Target, the bacterial arginine biosynthesis bifunctional protein ArgJ (possibly a single domain of it): MKDGEGATKLITIEVKDADDEKEAEKAAFTVANSKLVKTAIYGNDSNWGRIMAALGYSGIKFNEENVSIHLGNIKVVNKGTGTGKDAEANNYLKNNIEVSILINLNKGSASAKVLTCDLTEEYIRVNAEYRT

Starting binder, a nanobody (VHH): QVQLQESGGGLVQAGGSLRLSCAASGSNLIRILDGWYRQAPGKQRELLASITNRGSTNYADSVKDRFTISRDNAKNTVYLQINSLKPEDTAVYYCNSDFVDDDGDADEYWGQGTQVTVSS

Structure prediction before any mutation:
């Protein structure tokens, strides 16, 4: 089952192609801090709609029609639309303790990466990285 | 507080259609994501469709050609049109909505469920 101290998944959230690093960080932190996204991931539920909703709630300026989202190597959102690969993504979540969420905003060239785990809203901050 | 009321379920012949509705009541919260789930006896609840407040939709592969999710913001209601129904679609259908309050806190709410029974 789980270890004795709560959730057993490590979640890496990377936001790419943002206008600047602060925007990428804001988006990444909002997704990482979303209890509803964590609930979906912990429950092995791809529910990328929650990821998209968190981006919309983050306050960053973006166009949903430009967004792509990967869970691991599985593209679940292409140009703001679901790809129909939720079953594959659910299996990815089920079979992996370490999971990755890659969000491409397609606005610029900045990126940020945040690590988080469990449902308690605690997380481990990784220094933001510029991608050139 | 926020309450979600499903309606539109019932008994229908195979090949038929139903339109499920999920009306929200309660004040001061902003509805940011809506989803329809179903659960058959002894099975896990599965996500069928979702829609963001900006209109992005997602569908499970098993239903994407037959089901359509939509919103009517004026009525604070989300719909699931379920067409070409098969006996295996028999389940309790639930709406689930994520709301954000004035303080920026988001939480999810569930309806009570509405039974859909498809007879051959």
């Amino acid at each position: 089952m789980k270890d004795g101290e709560g959730a057993t998944k490590l979640i890496t959230i990377e936001v790419k192609d943002a206008d600047d690093e602060k925007e990428a960080e804001k988006a990444a932190f909002t997704v990482a801090n979303s209890k509803l996204v964590k609930t979906a991931i912990y429950g092995n539920d791809s529910n990328w709609g929650r990821i998209m909703a968190a981006l919309g709630y983050s306050g960053i300026k973006f166009n949903e029609e430009n967004v792509s989202i990967h869970l691991g190597n599985i593209k679940v959102v292409n140009k703001g639309t679901g790809t129909g690969k939720d079953a594959e993504a659910n299996n990815y979540l089920k079979n992996n303790i370490e999971v990755s969420i890659l969000i491409n905003l397609n606005k610029g060239s900045a990126s940020a990466k945040v690590l988080t785990c469990d449902l308690t809203e605690e997380y481990i901050r990784v220094n933001a990285e510029y991608r050139t | 507080q926020v309450q979600l009321q499903e309606s539109g379920g019932g008994l229908v012949q195979a090949g038929g259609s139903l339109r499920l509705s999920c009306a929200a009541s309660g004040s001061n919260l902003i509805r940011i994501l809506d989803g329809w789930y179903r659960q058959a006896p002894g099975k896990q609840r599965e996500l069928l469709a979702s829609i963001t407040n900006r209109g992005s939709t997602n569908y499970a592969d098993s239903v994407k050609d037959r089901f359509t999710i939509s919103r009517d913001n004026a009525k604070n209601t989300v719909y699931l049109q379920i067409n070409s129904l098969k006996p295996e679609d028999t389940a309790v259908y639930y709406c689930n909505s994520d709301f954000v309050d004035d303080d920026g806190d988001a939480d999810e709410y569930w309806g009570q469920g509405t039974q859909v029974t498809v007879s051959s």

Residues are numbered sequentially along each chain, not by an antibody scheme. The site was largely helical. It offered nonpolar surface at the target's Leu36, Trp48, Met52, Ala53, Tyr57 and Phe62, and charges at Arg50, Glu64 and Asp86. All three of the nanobody's CDR loops touched it.

Every structure here was modeled, and every verdict on binding is a prediction from the modeled interface, not a measurement. Each trial made one substitution in the baseline, the best design up to that point.

## Trial 1: Arg54→Phe

The binder's Arg54, in CDR2, lay against the target's Phe62 and Glu64. Replacing it with phenylalanine was predicted to impair binding severely, and no reliable pose emerged. An aromatic ring might suit Phe62, but it probably made a poorer neighbor for Glu64 than a positive charge did.

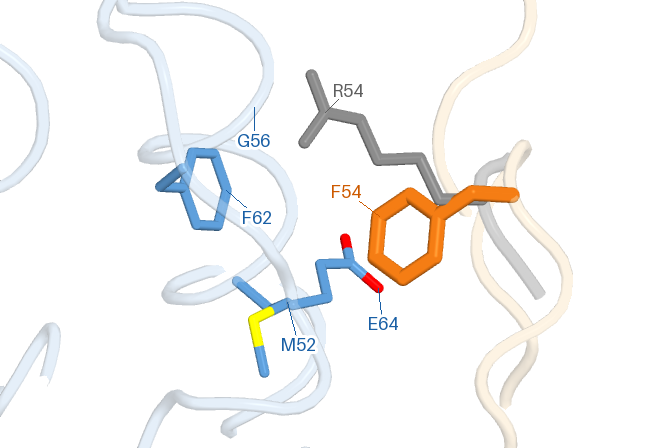
Arg54→Phe laid onto the earlier pose near the target's Phe62 and Glu64, with the old side chain gray, the new one orange and target residues blue. In every panel, a dashed line is a polar contact in that particular model; only those that persist from model to model count as bonds in the text.

## Trial 2: Gly104→Ile

Gly104, in the binder's CDR3, only grazed the target's Tyr57. The calculation strongly disfavored isoleucine here and could not place the variant with confidence. So faint a contact does not explain the result, though the loop may have needed glycine's flexibility.

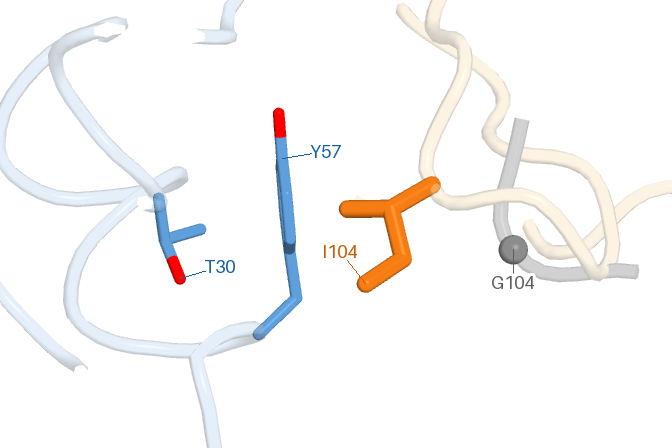
Gly104→Ile, with the target's Thr30 and Tyr57.

## Trial 3: Ile32→Val

In CDR1, the binder's Ile32 rested on the target's Ala53. Shortening it to valine was predicted to improve binding greatly, and this became the baseline.

Val32 packed against the target's Tyr57 instead. The backbone of the binder's Ser56 gained a hydrogen bond to the target's Glu64, while the binder's Asn58 lost one to Asp86. The smaller side chain may have let the nanobody settle more comfortably against the helix.

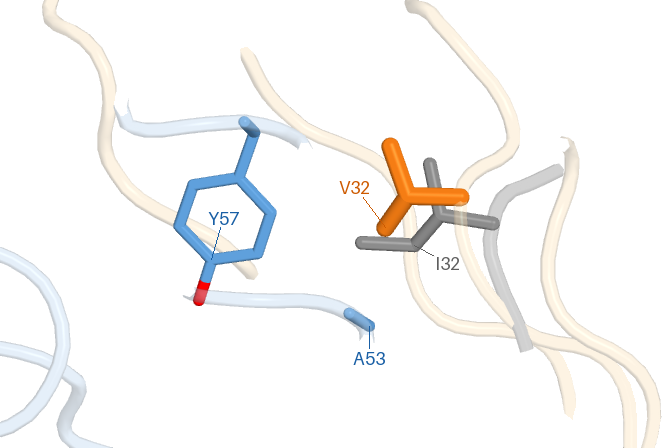
Ile32→Val, with the target's Ala53 and Tyr57.

## Trial 4: Ala106→Ser

The binder's Ala106, in CDR3, touched the target's Leu36 and Tyr57. Serine was predicted to be very harmful. It kept only the Leu36 contact, and the binder's Thr52 came away from the target's Met52. A hydroxyl group was probably a poor fit for this largely nonpolar spot.

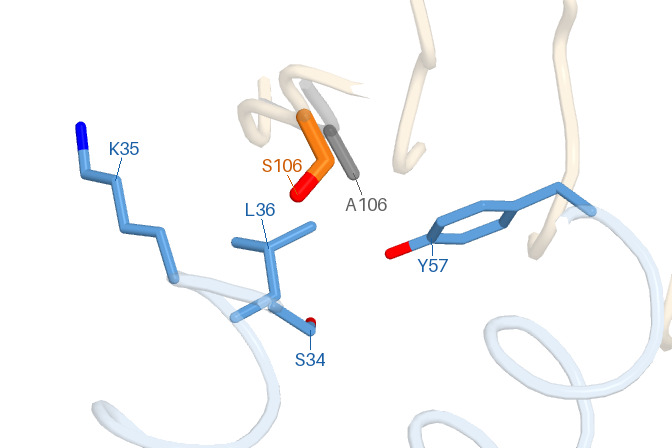
Ala106→Ser, with the target's Leu36 and Tyr57.

## Trial 5: Arg54→Phe

This substitution was tried again with Val32 in place, the binder's Arg54 still lying against the target's Phe62 and Glu64. The calculation disfavored it.

The ring kept both neighbors and also reached the target's Met52 and Gly56. However, the binder's Thr52 lost its Met52 contact, and hydrogen bonds to Glu64 from Thr52 and the Ser56 backbone disappeared. The added packing apparently did not repay the disruption around the glutamate.

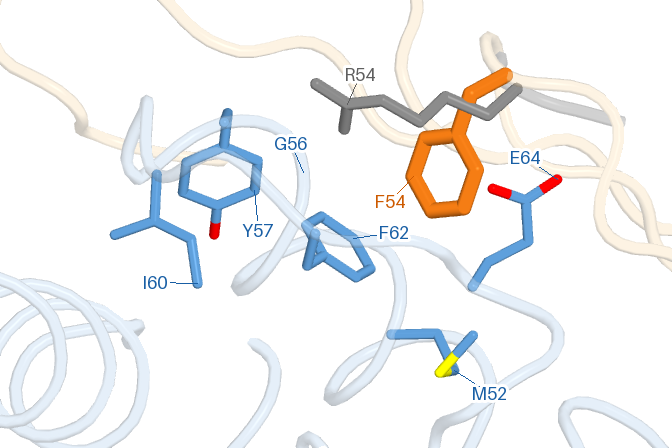
Arg54→Phe, with the target's Met52, Gly56, Phe62 and Glu64.

## Trial 6: Ala106→Arg

Arginine next replaced the binder's Ala106, which sat against the target's Leu36 and Tyr57. It was predicted to impair binding badly and gave no trustworthy pose. Taken with the serine result, this suggested a preference for a small, nonpolar side chain.

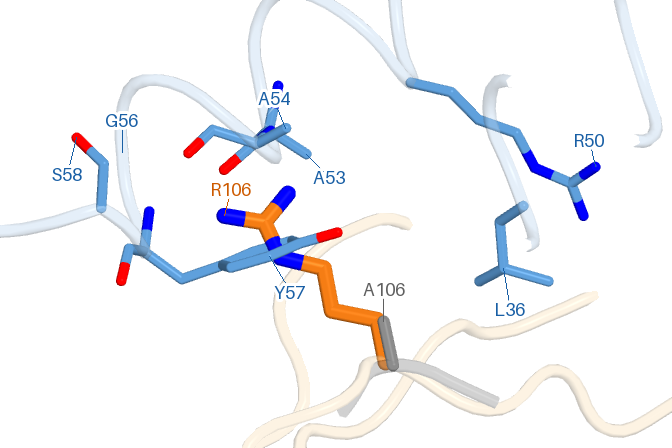
Ala106→Arg laid onto the earlier pose, with the target's Leu36, Arg50 and Tyr57.

## Trial 7: Ser56→Glu

The binder's Ser56, in CDR2, packed against the target's Glu64 and hydrogen-bonded to it through both backbone and side chain. Glutamate was strongly disfavored by the calculation.

Glu56 reached the target's Met52 but brought a negative charge close to Glu64. The binder's Thr52 lost its contacts with both residues. Repulsion probably outweighed the gains, a salt bridge from the binder's Arg54 to Glu64 and a restored bond from its Asn58 to Asp86.

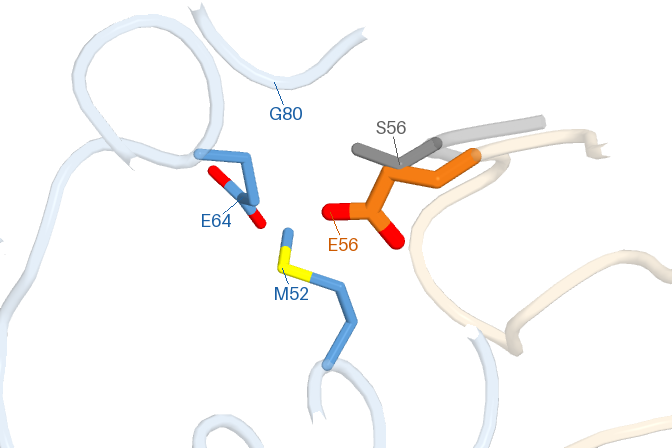
Ser56→Glu, with the target's Met52 and Glu64.

## Trial 8: Asp98→Gly

In CDR3, the binder's Asp98 packed against the target's Leu36 and formed a salt bridge with Arg50. Removing its side chain was predicted to be helpful, and Gly98 joined Val32 in the baseline.

The glycine hardly reached Leu36, but the binder's framework residue Tyr37 gained a hydrogen bond to Arg50. The binder's Leu33 and Thr52 both came into contact with the target's Ala53. Giving up a salt bridge may have allowed a closer fit, especially as the binder's Glu108 also paired with Arg50.

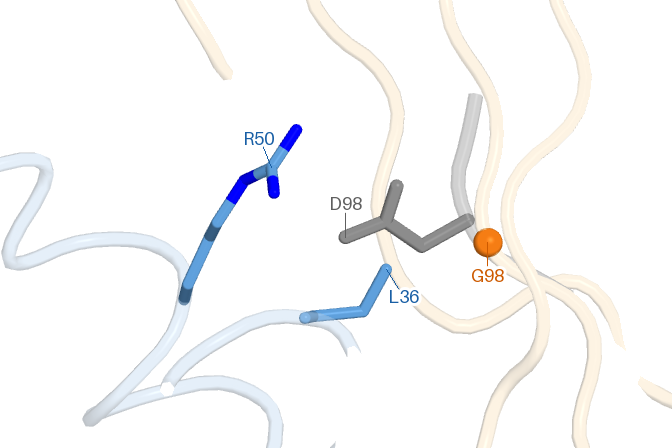
Asp98→Gly, with the target's Leu36 and Arg50.

## Trial 9: Arg54→Phe

Now alongside Val32 and Gly98, phenylalanine replaced the binder's Arg54, the neighbor of the target's Phe62 and Glu64. The substitution was predicted to be very harmful, and the pose was uncertain. The preference for arginine thus held in different backgrounds.

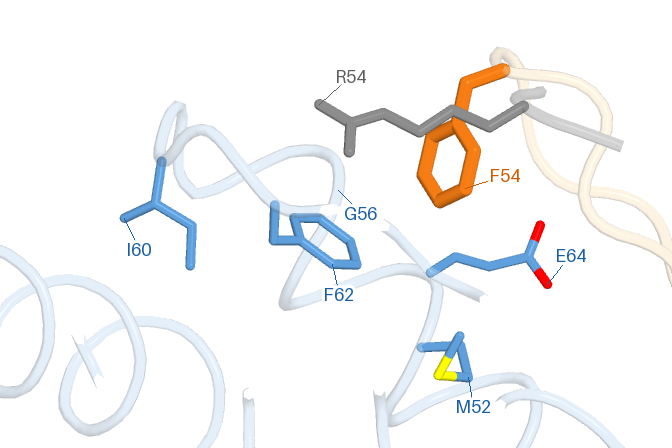
Arg54→Phe, with the target's Met52, Phe62 and Glu64.

## Trial 10: Thr52→Asn

The binder's Thr52, in CDR2, packed against the target's Met52 and Ala53 and hydrogen-bonded to Glu64. The calculation weighed heavily against asparagine and found no convincing pose. Asparagine can also form hydrogen bonds, but it lacks the methyl group that probably suited threonine to this nonpolar surface.

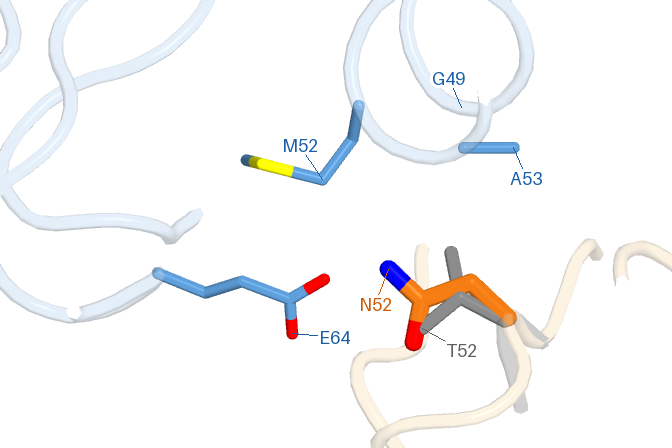
Thr52→Asn laid onto the earlier pose, with the target's Met52, Ala53 and Glu64.

## Trial 11: Val32→Ile

The binder's Val32, resting on the target's Tyr57, was returned to isoleucine. This was predicted to impair binding sharply, and the variant had no dependable pose. As trial 3 had suggested, one extra carbon seemed too much here.

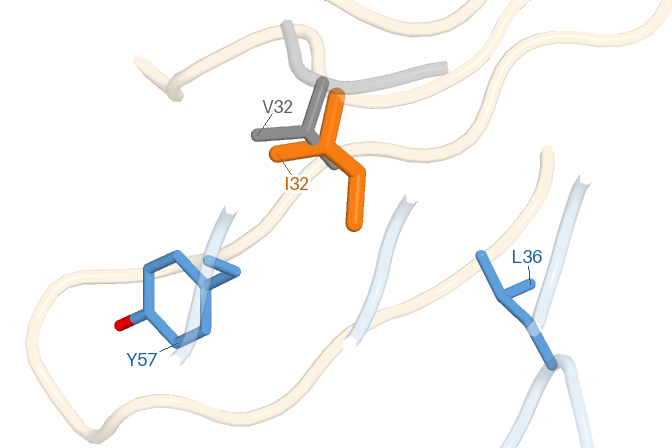
Val32→Ile, with the target's Leu36 and Tyr57.

## Trial 12: Val32→Leu

Leucine offered a differently branched replacement for the binder's Val32 beside the target's Tyr57. It was strongly disfavored by the calculation, with no reliable placement. Both larger side chains had fared worse than valine, which pointed to a size limit.

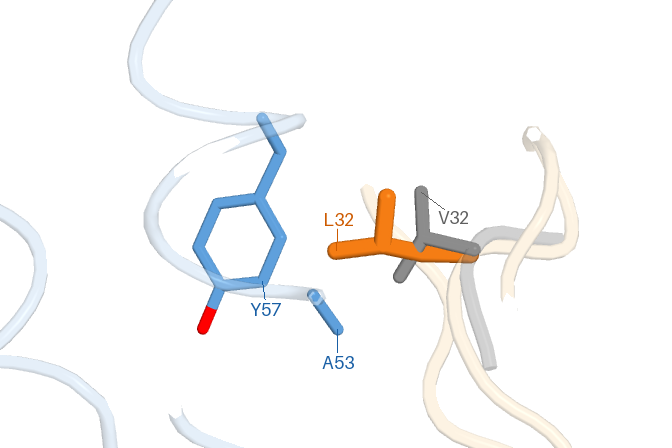
Val32→Leu laid onto the earlier pose, with the target's Ala53 and Tyr57.

## Trial 13: Arg54→Val

Valine took the place of the binder's Arg54 against the target's Phe62 and Glu64. It was predicted to be highly harmful and left the pose unresolved. Neither a small nor a large hydrophobic residue had matched arginine, probably because it combines a long packing surface with a positive tip.

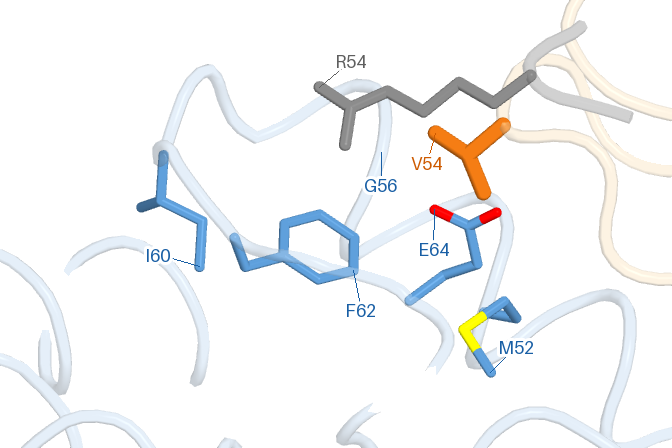
Arg54→Val, with the target's Phe62 and Glu64.

## Trial 14: Ser56→Val

In this baseline, the binder's Ser56 simply lay against the target's Glu64. Valine was predicted to improve binding and was carried forward with Val32 and Gly98.

Val56 packed against the target's Trp48 and Met52 as well as Glu64. The binder's Arg54 gained a salt bridge to Glu64, while Thr52 lost its hydrogen bond there. Valine probably covered the nonpolar patch without the repulsion that glutamate had brought.

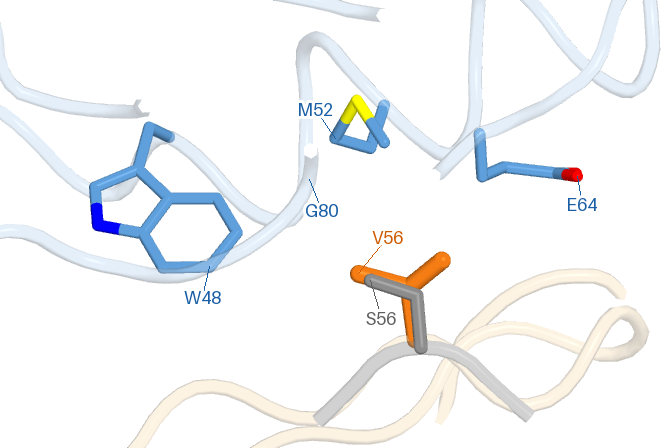
Ser56→Val, with the target's Trp48, Met52 and Glu64.

## Trial 15: Asn58→Arg

The binder's Asn58, in CDR2, leaned on the target's Trp48. The calculation strongly disfavored arginine. Arg58 kept that contact and formed a salt bridge with the target's Asp86, but the binder's Val56 lost Trp48 and its Leu33 lost Gly49. The new charge pair apparently came at the cost of more useful packing.

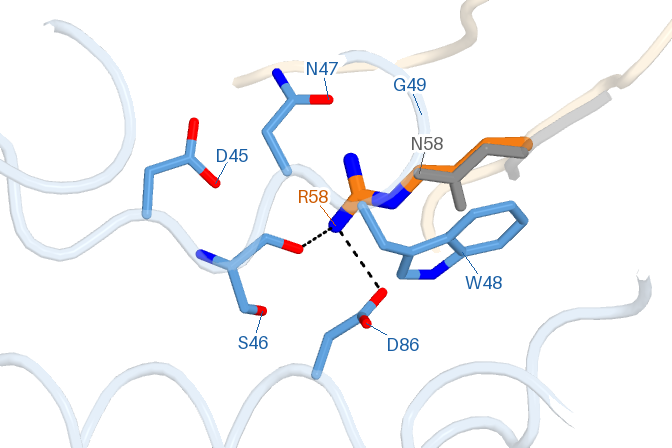
Asn58→Arg, with the target's Trp48, Gly49 and Asp86.

## Trial 16: Leu33→Gln

In CDR1, the binder's Leu33 covered the target's Gly49, Arg50 and Ala53. Glutamine was predicted to be harmful.

Gln33 no longer touched Gly49. The binder also lost Tyr37's hydrogen bond to Arg50, Thr52's packing on Met52 and Glu108's on Leu36, although its Asn58 regained the bond to Asp86. A polar amide probably sat less well on this helix than leucine did.

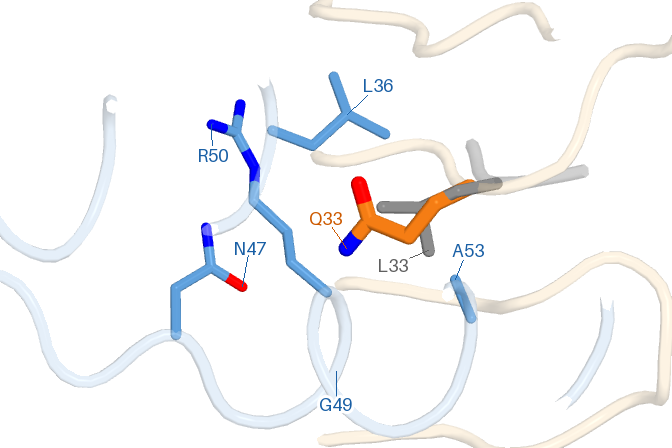
Leu33→Gln, with the target's Gly49, Arg50 and Ala53.

## Trial 17: Asp105→Pro

The binder's Asp105, in CDR3, formed a salt bridge with the target's Lys35. Proline was predicted to impair binding substantially. It still touched Lys35 but could not pair with its charge, and its rigid ring may also have strained the loop.

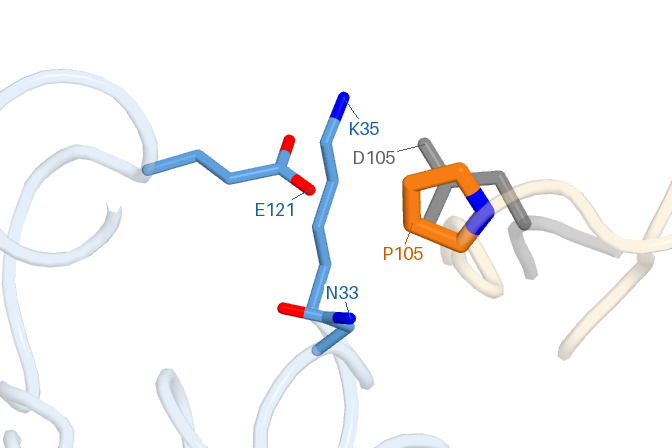
Asp105→Pro, with the target's Asn33 and Lys35.

## The resulting design

The best design came from trial 14 and carried Ile32→Val + Ser56→Val + Asp98→Gly. Its interface was modeled with confidence, and it was predicted to bind far better than the starting nanobody.

Final sequence: QVQLQESGGGLVQAGGSLRLSCAASGSNLIRVLDGWYRQAPGKQRELLASITNRGVTNYADSVKDRFTISRDNAKNTVYLQINSLKPEDTAVYYCNSGFVDDDGDADEYWGQGTQVTVSS

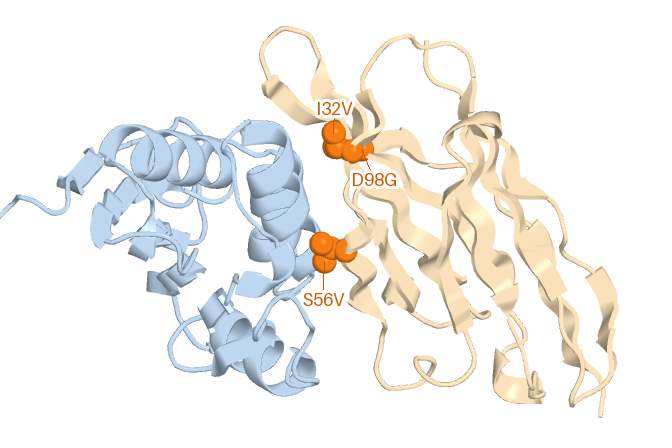
The whole final complex, with the target pale blue, the binder pale orange and side chains that differ from the start as orange spheres.

## What this target wants

The predictions favored compact side chains on the target's nonpolar surface. The binder's Val32 and Ala106 met Tyr57, its Leu33 covered Gly49, Arg50 and Ala53, and its Thr52 and Val56 shared Met52. The binder's Val56 and Asn58 also lay against Trp48. In CDR3, glycine was preferred to aspartate at position 98 and to isoleucine at 104.

Around this packing, the favored design paired opposite charges. The binder's Arg54 met the target's Glu64, its Asp105 and Asp107 met Lys35, and its Glu108 met Arg50, helped by a hydrogen bond from Tyr37. Of these binder positions, only 54 and 105 were tested by substitution.

The calculations argued against enlarging binder position 32, making 33 or 106 polar, replacing Thr52 with asparagine, putting an acid at 56, or removing the charges at 54 and 105. They also suggested judging a salt bridge by its effect on the surrounding fit: the design was predicted to gain from losing one at position 98 and to suffer from adding one at 58.